User: How does a nanobody grip a site that is part greasy helix, part polar loop, with an edge of strand alongside? The target is a vertebrate MADS-box domain-containing protein.

Target: MGRKKIQISRIVDQRNRQVTFTKRKFGLMKKAYELSVLCDCEIALIIFNSTNRLFQYASTDMDKVLLKYTEYSEPHESRTNTDILEVERFHQLSFEFLRL

Starting nanobody: QVQLQESGGGLVQPGGSLRLSCAASGRTDNIIHMSWFRQAPGKEREFVAVAYPAIGRKFYADSVQGRFTVSRDDAKNTVYLQMNSLKPEDTAVYYCAIHRFSSSGYALTYWGQGTQVTVSA

Folding the sequences together gives this model.
């Protein structure tokens, strides 16, 4: 592998954390926009920073997406950070097993 | 698991007021939204009001905007629907719902049994 593996943990330096938040928030919203247009789907993102300031993105209108979500009555997938870490851990273990 | 029990329905004259209550028990953490729906005879269930507690937002169906208010008493695990300036068109069974996520990787909606509201002269 030619790429350095990035450790994801809380950034301690406040100035670096703010710069990283701004850049990654914009990148996330851009990816959400691309997904919405490329795959013809409606997206809403809601972000609270470490001081509880709210930032949002919606592909159409936040109120319209939230109302659609409210009226959606079927069970649906819901992911958390724990779920993401478990998938990554499973992939890493499977990759190592196959190399043996 | 969440169990929901609605109360406060009844018969009221046009222009009157009622307050519906929805008492929640069981798993009441990780709530995404709390909502009210209604179903009149021969019609499909329709959205009335919703609260998204994490973002402090509330939405109402156009037909009830300005007349109904959804709220929550966290200490009592109770959701309310204040209904003012009631009209005959508001006659329906009213259902409380809580949408929450669980450790299974899914979000689910839990429904109450409903409470009847009748608005007639």
């Amino acid at each position: 592998m030619g790429r350095k593996k990035i450790q994801i943990s809380r950034i301690v330096d406040q100035r670096n954390r703010q710069v990283t938040f701004t850049k990654r928030k914009f990148g996330l919203m851009k990816k959400a926009y691309e997904l919405s247009v490329l795959c013809d789907c409606e997206i809403a993102l809601i972000i609270f920073n470490s001081t509880n300031r709210l930032f949002q993105y919606a592909s159409t209108d936040m109120d319209k997406v939230l109302l659609k979500y409210t009226e959606y009555s079927e069970p649906h997938e819901s992911r958390t950070n724990t779920d993401i870490l478990e998938v990554e851990r499973f992939h890493q273990l499977s990759f190592e097993f196959l190399r043996l | 698991q969440v169990q929901l029990q609605e109360s406060g329905g009844g018969l009221v004259q046009p222009g009157g007021s009622l307050r519906l209550s929805c008492a929640a028990s069981g798993r009441t953490d990780n709530i995404i939204h709390m909502s009210w729906f209604r179903q009149a005879p021969g019609k499909e269930r329709e959205f009335v009001a919703v609260a998204y507690p994490a973002i402090g937002r509330k939405f109402y169906a156009d037909s009830v905007q300005g007349r109904f208010t959804v709220s929550r008493d966290d200490a009592k695990n109770t959701v309310y629907l204040q209904m003012n300036s009631l009209k005959p068109e508001d006659t329906a069974v009213y259902y409380c719902a809580i949408h929450r996520f669980s450790s299974s990787g899914y979000a689910l909606t839990y429904w109450g049994q409903g409470t009847q509201v009748t608005v007639s002269a």

Model: It has to cover nonpolar side chains while giving partners to the polar groups it buries. Here the target's helix spans Asp63 to Glu71, its loop runs from Tyr72 to Ser78, and the strand supplies Ile46 and Phe48. All structures and binding outcomes here come from computer prediction, not measurement. Numbering is sequential along each chain, with no antibody scheme.

User: Assess whether Tyr52→Asp + Gly105→Asp damages binding. The binder's Tyr52, in CDR2, lies against the target's Leu66 and Tyr69 and hydrogen-bonds to Leu66 and Thr70. Its Gly105, in CDR3, pairs backbones with the target's Ser78.

Model: It does; predicted binding suffers badly, and no credible pose emerges. Losing the ring and burying charge could both be costly. The starting design remains the running best.

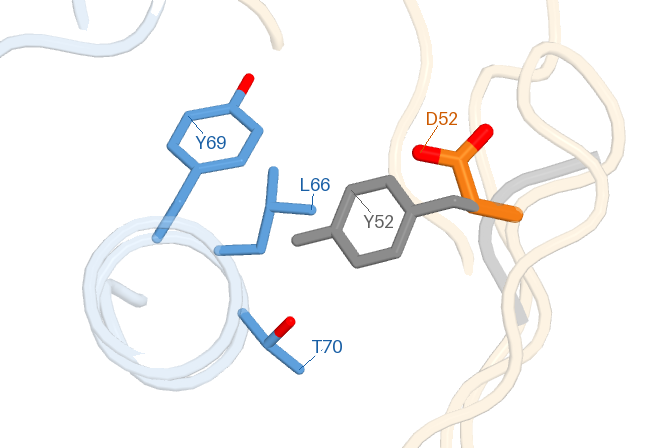
Tyr52→Asp, laid onto the earlier pose near Leu66, Tyr69 and Thr70, with the old side chain gray, the new one orange and target residues blue. In every panel, a dashed line is a polar contact in that particular model; the text goes by what most predictions agree on, which may be fewer bonds.

User: Is Leu108→Phe + Thr109→Lys likely to be harmful? In CDR3, Leu108 rests on the target's Pro75, and Thr109 grazes its Tyr72.

Model: No, likely beneficial, and this mutant becomes the running best. Phe108 keeps the Pro75 contact, while Lys109 reaches the target's Ser73 and hydrogen-bonds to the backbones of Thr70 and Tyr72. The binder's His99 trades its bonds to Tyr69 and His76 for one to the Tyr72 backbone. Lysine's reach may help, as may an aromatic ring against proline.

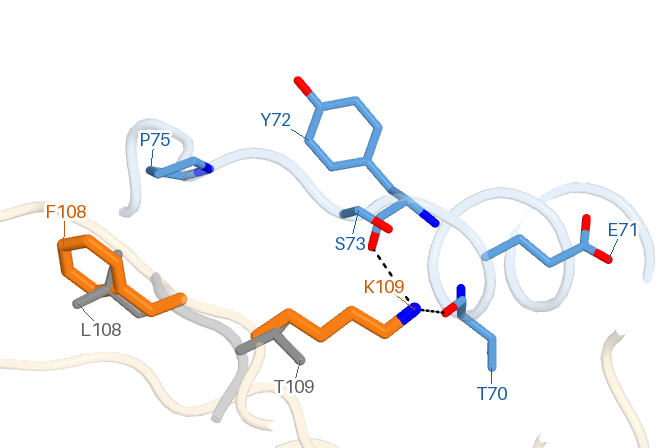
Thr109→Lys and Leu108→Phe beside the target's Thr70, Tyr72, Ser73 and Pro75.

User: How would binding shift with Ile55→Thr + Tyr106→Leu? Ile55 in CDR2 covers the target's Ile46 and Phe48; Tyr106 in CDR3 lies along its His76 and Glu77.

Model: It would probably weaken sharply, with no dependable pose. Threonine brings a hydroxyl to a greasy patch and leucine lacks a flat ring, so either could be responsible.

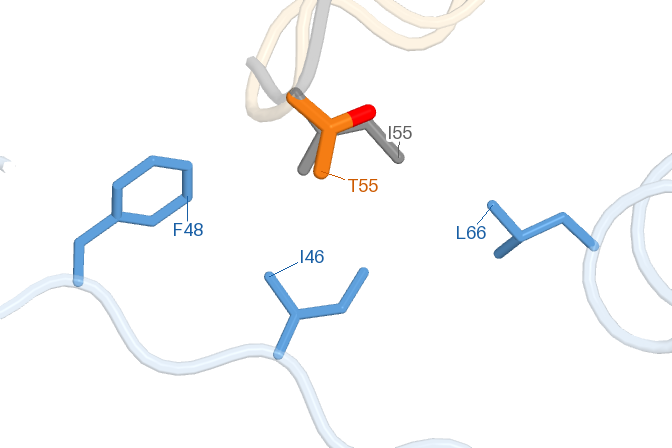
Ile55→Thr near the target's Ile46, Phe48 and Leu66.

User: Assess whether Tyr52→Phe + Phe108→Ser damages binding. The old residues sit on the target's helix and Pro75, respectively.

Model: It does; predicted binding suffers. Phe52 retains only its packing on Leu66, and Ser108 hardly reaches Pro75. The binder's His99 also switches its hydrogen bond back to His76. The missing tyrosine hydroxyl and reduced proline cover are both plausible causes.

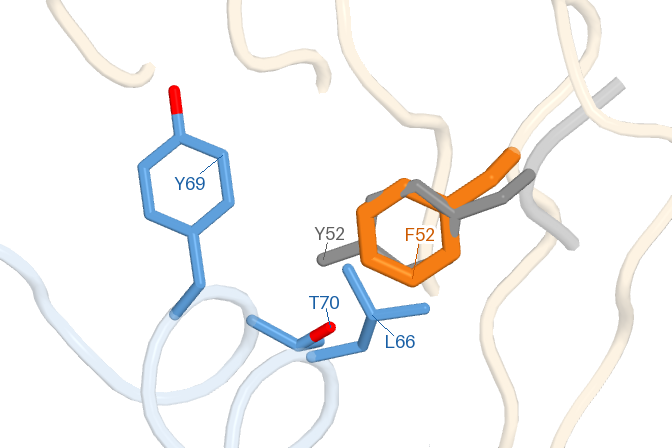
Tyr52→Phe beside the target's Leu66, Tyr69 and Thr70.

User: Is Phe101→Ile + Tyr106→Lys + Phe108→Tyr likely to be harmful? These CDR3 residues brush the target's Ser78, line His76 and Glu77, and cover Pro75, respectively.

Model: Yes, likely very harmful; the prediction finds no convincing placement. Lysine might seem suited to the nearby Glu77, but this combination may disturb how the two loops fit together.

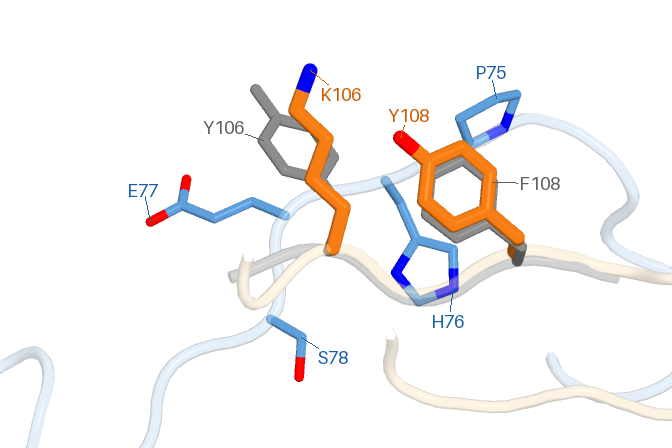
Tyr106→Lys and Phe108→Tyr along the target's Pro75 to Ser78.

User: How would binding shift with His99→Val + Tyr106→Leu? His99 in CDR3 touches the target's Tyr69 and bonds to the Tyr72 backbone, while Tyr106 lines its loop.

Model: It would probably weaken greatly, leaving no reliable pose. Valine's side chain cannot hydrogen-bond. This is another setback involving Leu106, though again with a companion mutation.

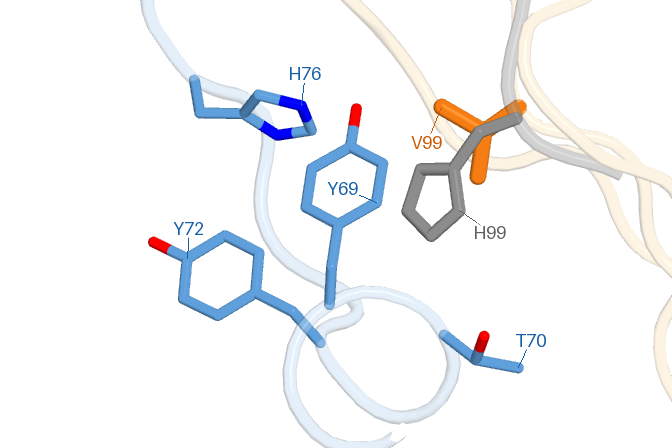
His99→Val near the target's Tyr69, Thr70, Tyr72 and His76.

User: Assess whether Ser35→Trp + His99→Tyr + Gly105→Asn damages binding. Ser35 in CDR1 skims the target's Thr70, His99 meets Tyr69 and Tyr72, and Gly105 pairs with Ser78.

Model: It does; predicted binding suffers severely, and the pose becomes uncertain. All three replacements are larger, so crowding is a reasonable guess.

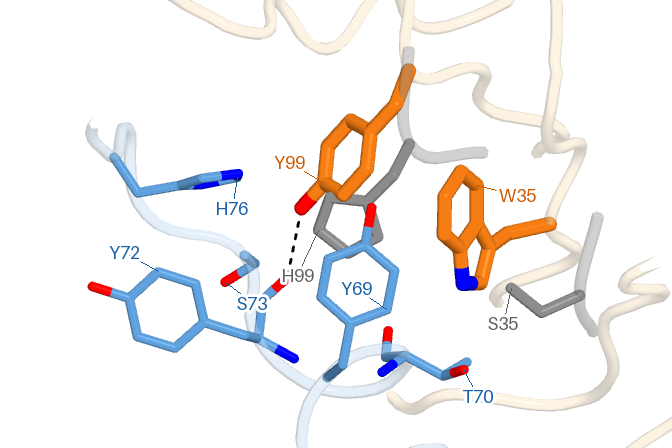
His99→Tyr and Ser35→Trp near the target's Tyr69, Thr70 and Tyr72.

User: Is Phe101→Pro likely to be harmful? Phe101 has only a glancing contact with the target's Ser78.

Model: No, likely beneficial, and it joins the running best. Pro101 touches Ser78 just as lightly, and the binder's Tyr52 loses its bond to the Thr70 backbone while keeping the side-chain one. The contacts don't explain the gain; proline may stiffen CDR3 in a useful shape.

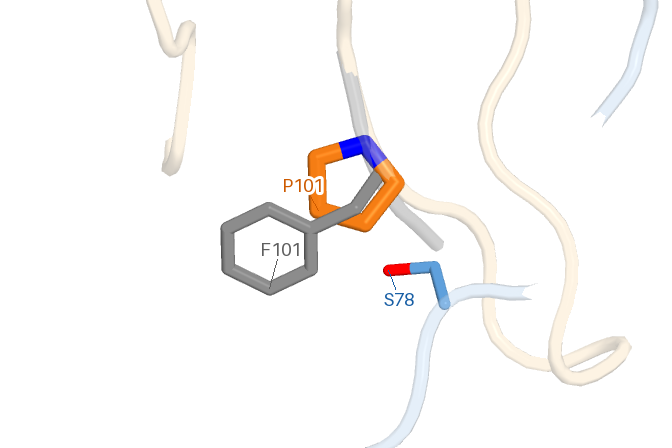
Phe101→Pro beside the target's Ser78.

User: How would binding shift with Tyr52→Trp? Tyr52 now packs against the target's Leu66 and Tyr69 and bonds to the Leu66 backbone and Thr70.

Model: It would probably weaken. Trp52 preserves the packing but makes neither hydrogen bond. As the sole mutation, it suggests that a large ring cannot make up for a well-placed hydroxyl.

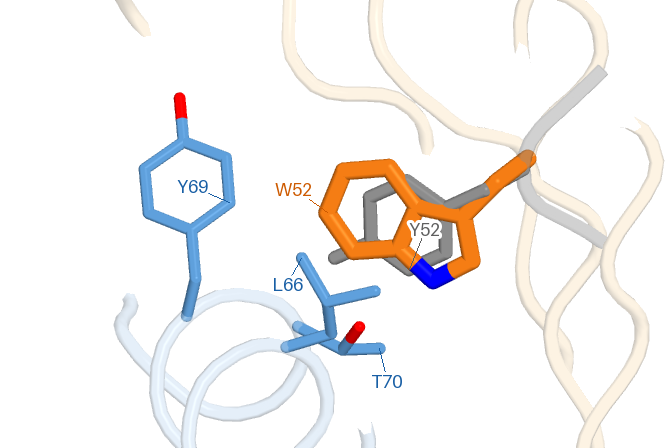
Tyr52→Trp beside the target's Leu66, Tyr69 and Thr70.

User: Assess whether Tyr52→Ser + His99→Ala + Gly105→Ser damages binding. Tyr52 and His99 both touch the target's Tyr69 and Thr70, and Gly105 bonds to its Ser78.

Model: It does; predicted binding falls steeply, with no trustworthy pose. Shrinking two rings probably leaves gaps over the helix, and serine may not fit where glycine does.

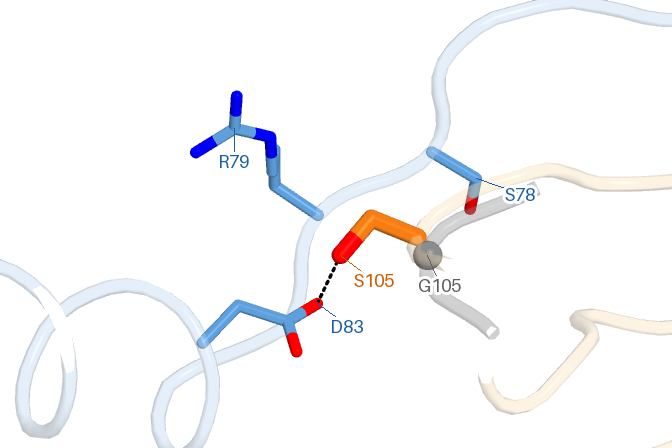
Gly105→Ser near the target's Ser78, Arg79 and Asp83.

User: Is Ser35→His + Arg57→Lys + His99→Val likely to be harmful? Ser35 skims the target's Thr70. Arg57 in CDR2 bonds to its Gln56, touches Met62 and forms a salt bridge with Asp63. His99 meets Tyr69, Thr70 and Tyr72.

Model: Yes, likely very harmful. His35 presses on Thr70 and Lys57 holds only Asp63, while Val99 scarcely reaches Tyr69 and His76. The binder's Ile32 and Phe37 lose packing on the helix, and Tyr52 loses its Leu66 bond. Added bulk at 35 or lost polarity at 99 may unsettle that fit.

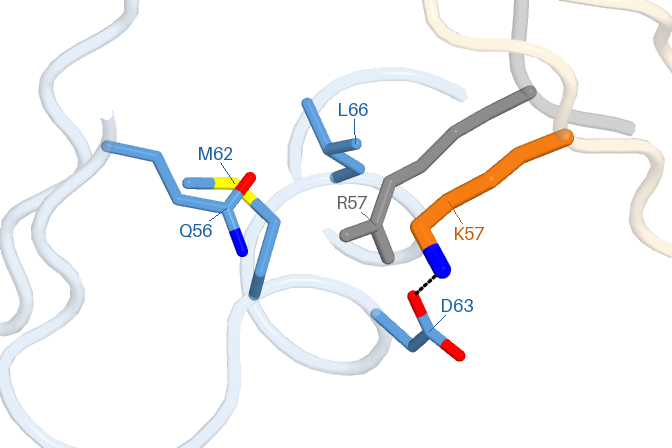
Arg57→Lys near the target's Gln56, Met62 and Asp63.

User: How would binding shift with Ala54→Leu? Ala54 in CDR2 just brushes the target's Phe48.

Model: It would probably not shift, so the running best keeps alanine. Leu54 does pack against Phe48, but extra contact at this edge apparently adds little.

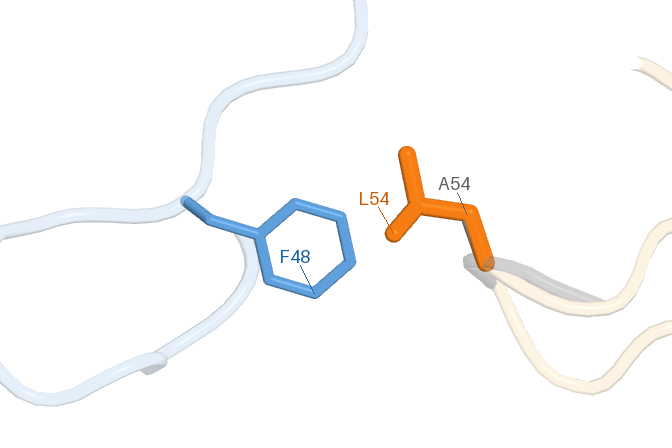
Ala54→Leu beside the target's Phe48.

User: Assess whether Tyr52→Thr + Ile55→Leu + Tyr106→Asp damages binding. The old residues contact the target's helix, its Ile46 and Phe48, and its Pro75 to Glu77, respectively.

Model: It does; predicted binding suffers heavily, and no clear pose remains. Two rings disappear, and Asp106 could repel Glu77. That says little about the milder Leu55 mutation.

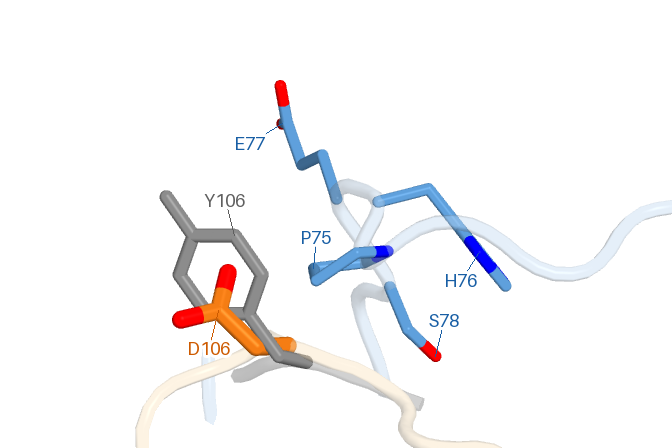
Tyr106→Asp along the target's Pro75 to Ser78.

User: Is His33→Asn + Arg57→Lys + His99→Asn likely to be harmful? His33 in CDR1 and His99 both lie on the target's Tyr69 and Thr70, with His99 also bonding to Tyr72. Arg57 contacts Gln56, Met62 and Asp63.

Model: No, likely beneficial, and all three enter the running best. Asn99 packs against Tyr69 and hydrogen-bonds to it, Lys57 keeps the Asp63 salt bridge, and Asn33 touches the helix only lightly. The binder's Phe37 leaves Glu71, and Lys109 loses its Tyr72 bond. Compact polar groups may suit the space around Tyr69, but no single mutation can be credited.

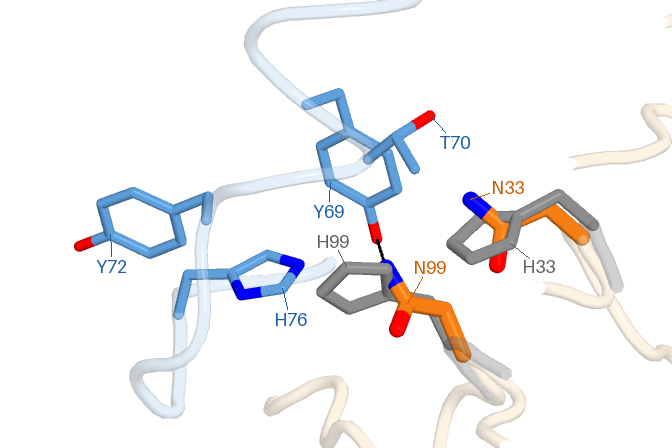
His99→Asn and His33→Asn near the target's Tyr69, Thr70 and Tyr72.

User: How would binding shift with Tyr52→Phe + Lys109→Thr? Tyr52 bonds to the target's Leu66 and Thr70; Lys109 bonds to the Thr70 backbone and touches Ser73.

Model: It would probably weaken. Phe52 still covers Leu66 and Tyr69, but Thr109 merely grazes Tyr72 and Ser73. Both positions give up their hydrogen bonds, which plausibly accounts for the decline.

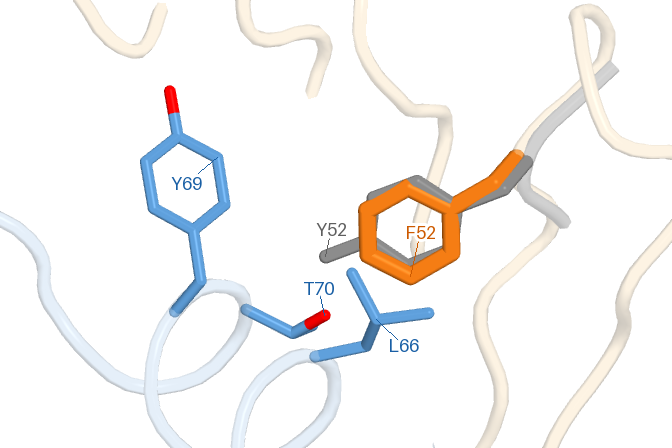
Tyr52→Phe against the target's Leu66, Tyr69 and Thr70.

User: Assess whether Val50→Asn + Ile55→Asp + Tyr106→Phe damages binding. Val50 in CDR2 rests on the target's Thr70, Ile55 on Ile46 and Phe48, and Tyr106 on Pro75 to Glu77.

Model: It does; predicted binding drops drastically, without a settled pose. Making two nonpolar contacts polar or charged seems costlier than removing a hydroxyl, though the effects cannot be separated.

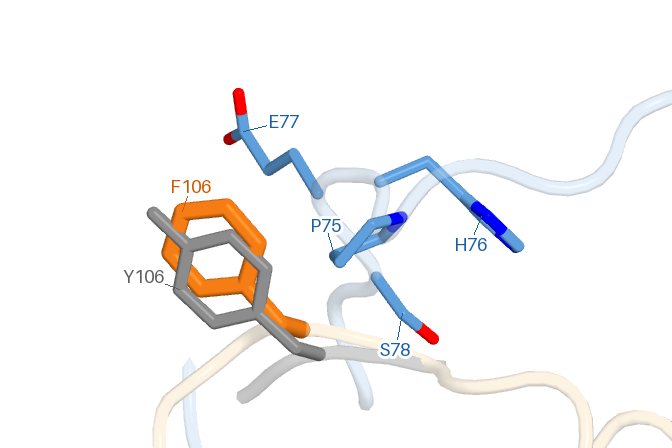
Tyr106→Phe along the target's Pro75 to Ser78.

User: Is Tyr52→Asp + Ala107→Val + Phe108→Tyr likely to be harmful? Tyr52 sits on the target's helix, Ala107 in CDR3 touches and pairs backbones with its His76, and Phe108 covers Pro75.

Model: Yes, likely very harmful, with no credible docking. Asp52 could be enough to explain it, although branched valine might also hinder the backbone pairing.

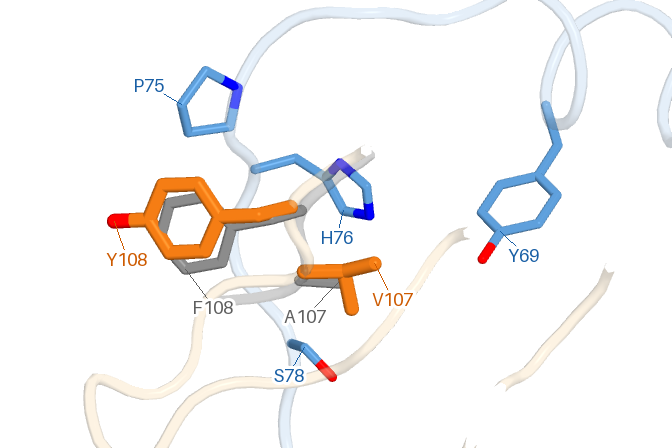
Ala107→Val and Phe108→Tyr near the target's Pro75 and His76.

User: How would binding shift with Tyr52→Val, given tyrosine's packing on the target's Leu66 and Tyr69 and its bonds to Leu66 and Thr70?

Model: It would probably weaken dramatically; this mutation alone leaves no reliable pose. Since phenylalanine and tryptophan both retain one, the ring seems to seat the binder while the hydroxyl refines the fit.

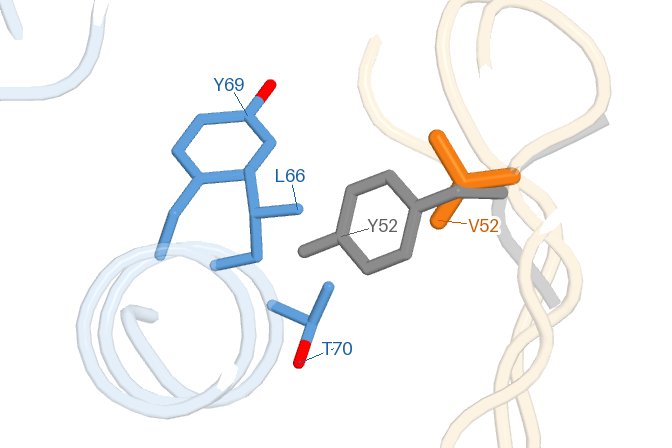
Tyr52→Val beside the target's Leu66, Tyr69 and Thr70.

User: Which design comes out best overall?

Model: The one carrying His33→Asn + Arg57→Lys + His99→Asn + Phe101→Pro + Leu108→Phe + Thr109→Lys. It is predicted to bind far better than the start, with moderate confidence in its interface.

Final nanobody: QVQLQESGGGLVQPGGSLRLSCAASGRTDNIINMSWFRQAPGKEREFVAVAYPAIGKKFYADSVQGRFTVSRDDAKNTVYLQMNSLKPEDTAVYYCAINRPSSSGYAFKYWGQGTQVTVSA

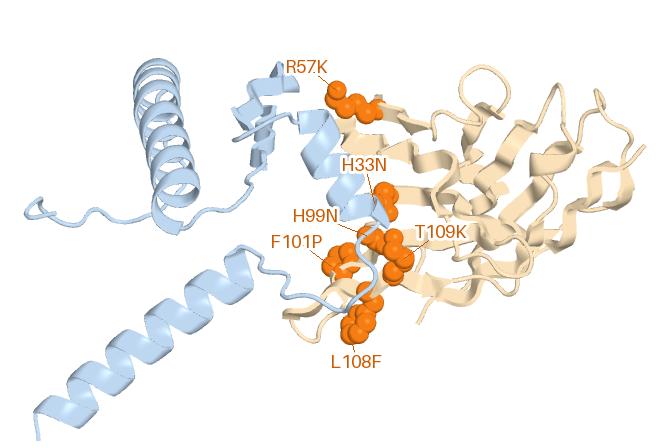
The final complex, with the target pale blue, the binder pale orange and side chains that differ from the start as orange spheres.

User: What does this target want from a binder?

Model: Most clearly, the predictions favor tyrosine at binder position 52, with its ring on the target's Leu66 and Tyr69 and its hydroxyl bonding to the helix. The binder's nonpolar Ile32, Phe37, Phe47, Val50 and Phe59 also cover that helix, and Ile55 covers the strand, though none is tested alone. The favored design adds a positive charge at 57 facing the target's Asp63 and a compact polar residue at 99 for Tyr69.

Along the target's loop, the predictions favor Gly105 and Ala107 for backbone pairing, rings at 106 and 108 near Pro75, and Lys109 reaching the Thr70 backbone, all on evidence from combined mutations. Pro101 is favored on its own, perhaps for loop shape. The predictions argue against replacing Tyr52 and, less firmly, against bulk at 35, polar groups at 50 or 55, nonpolar side chains at 99, and altering Gly105 or Tyr106.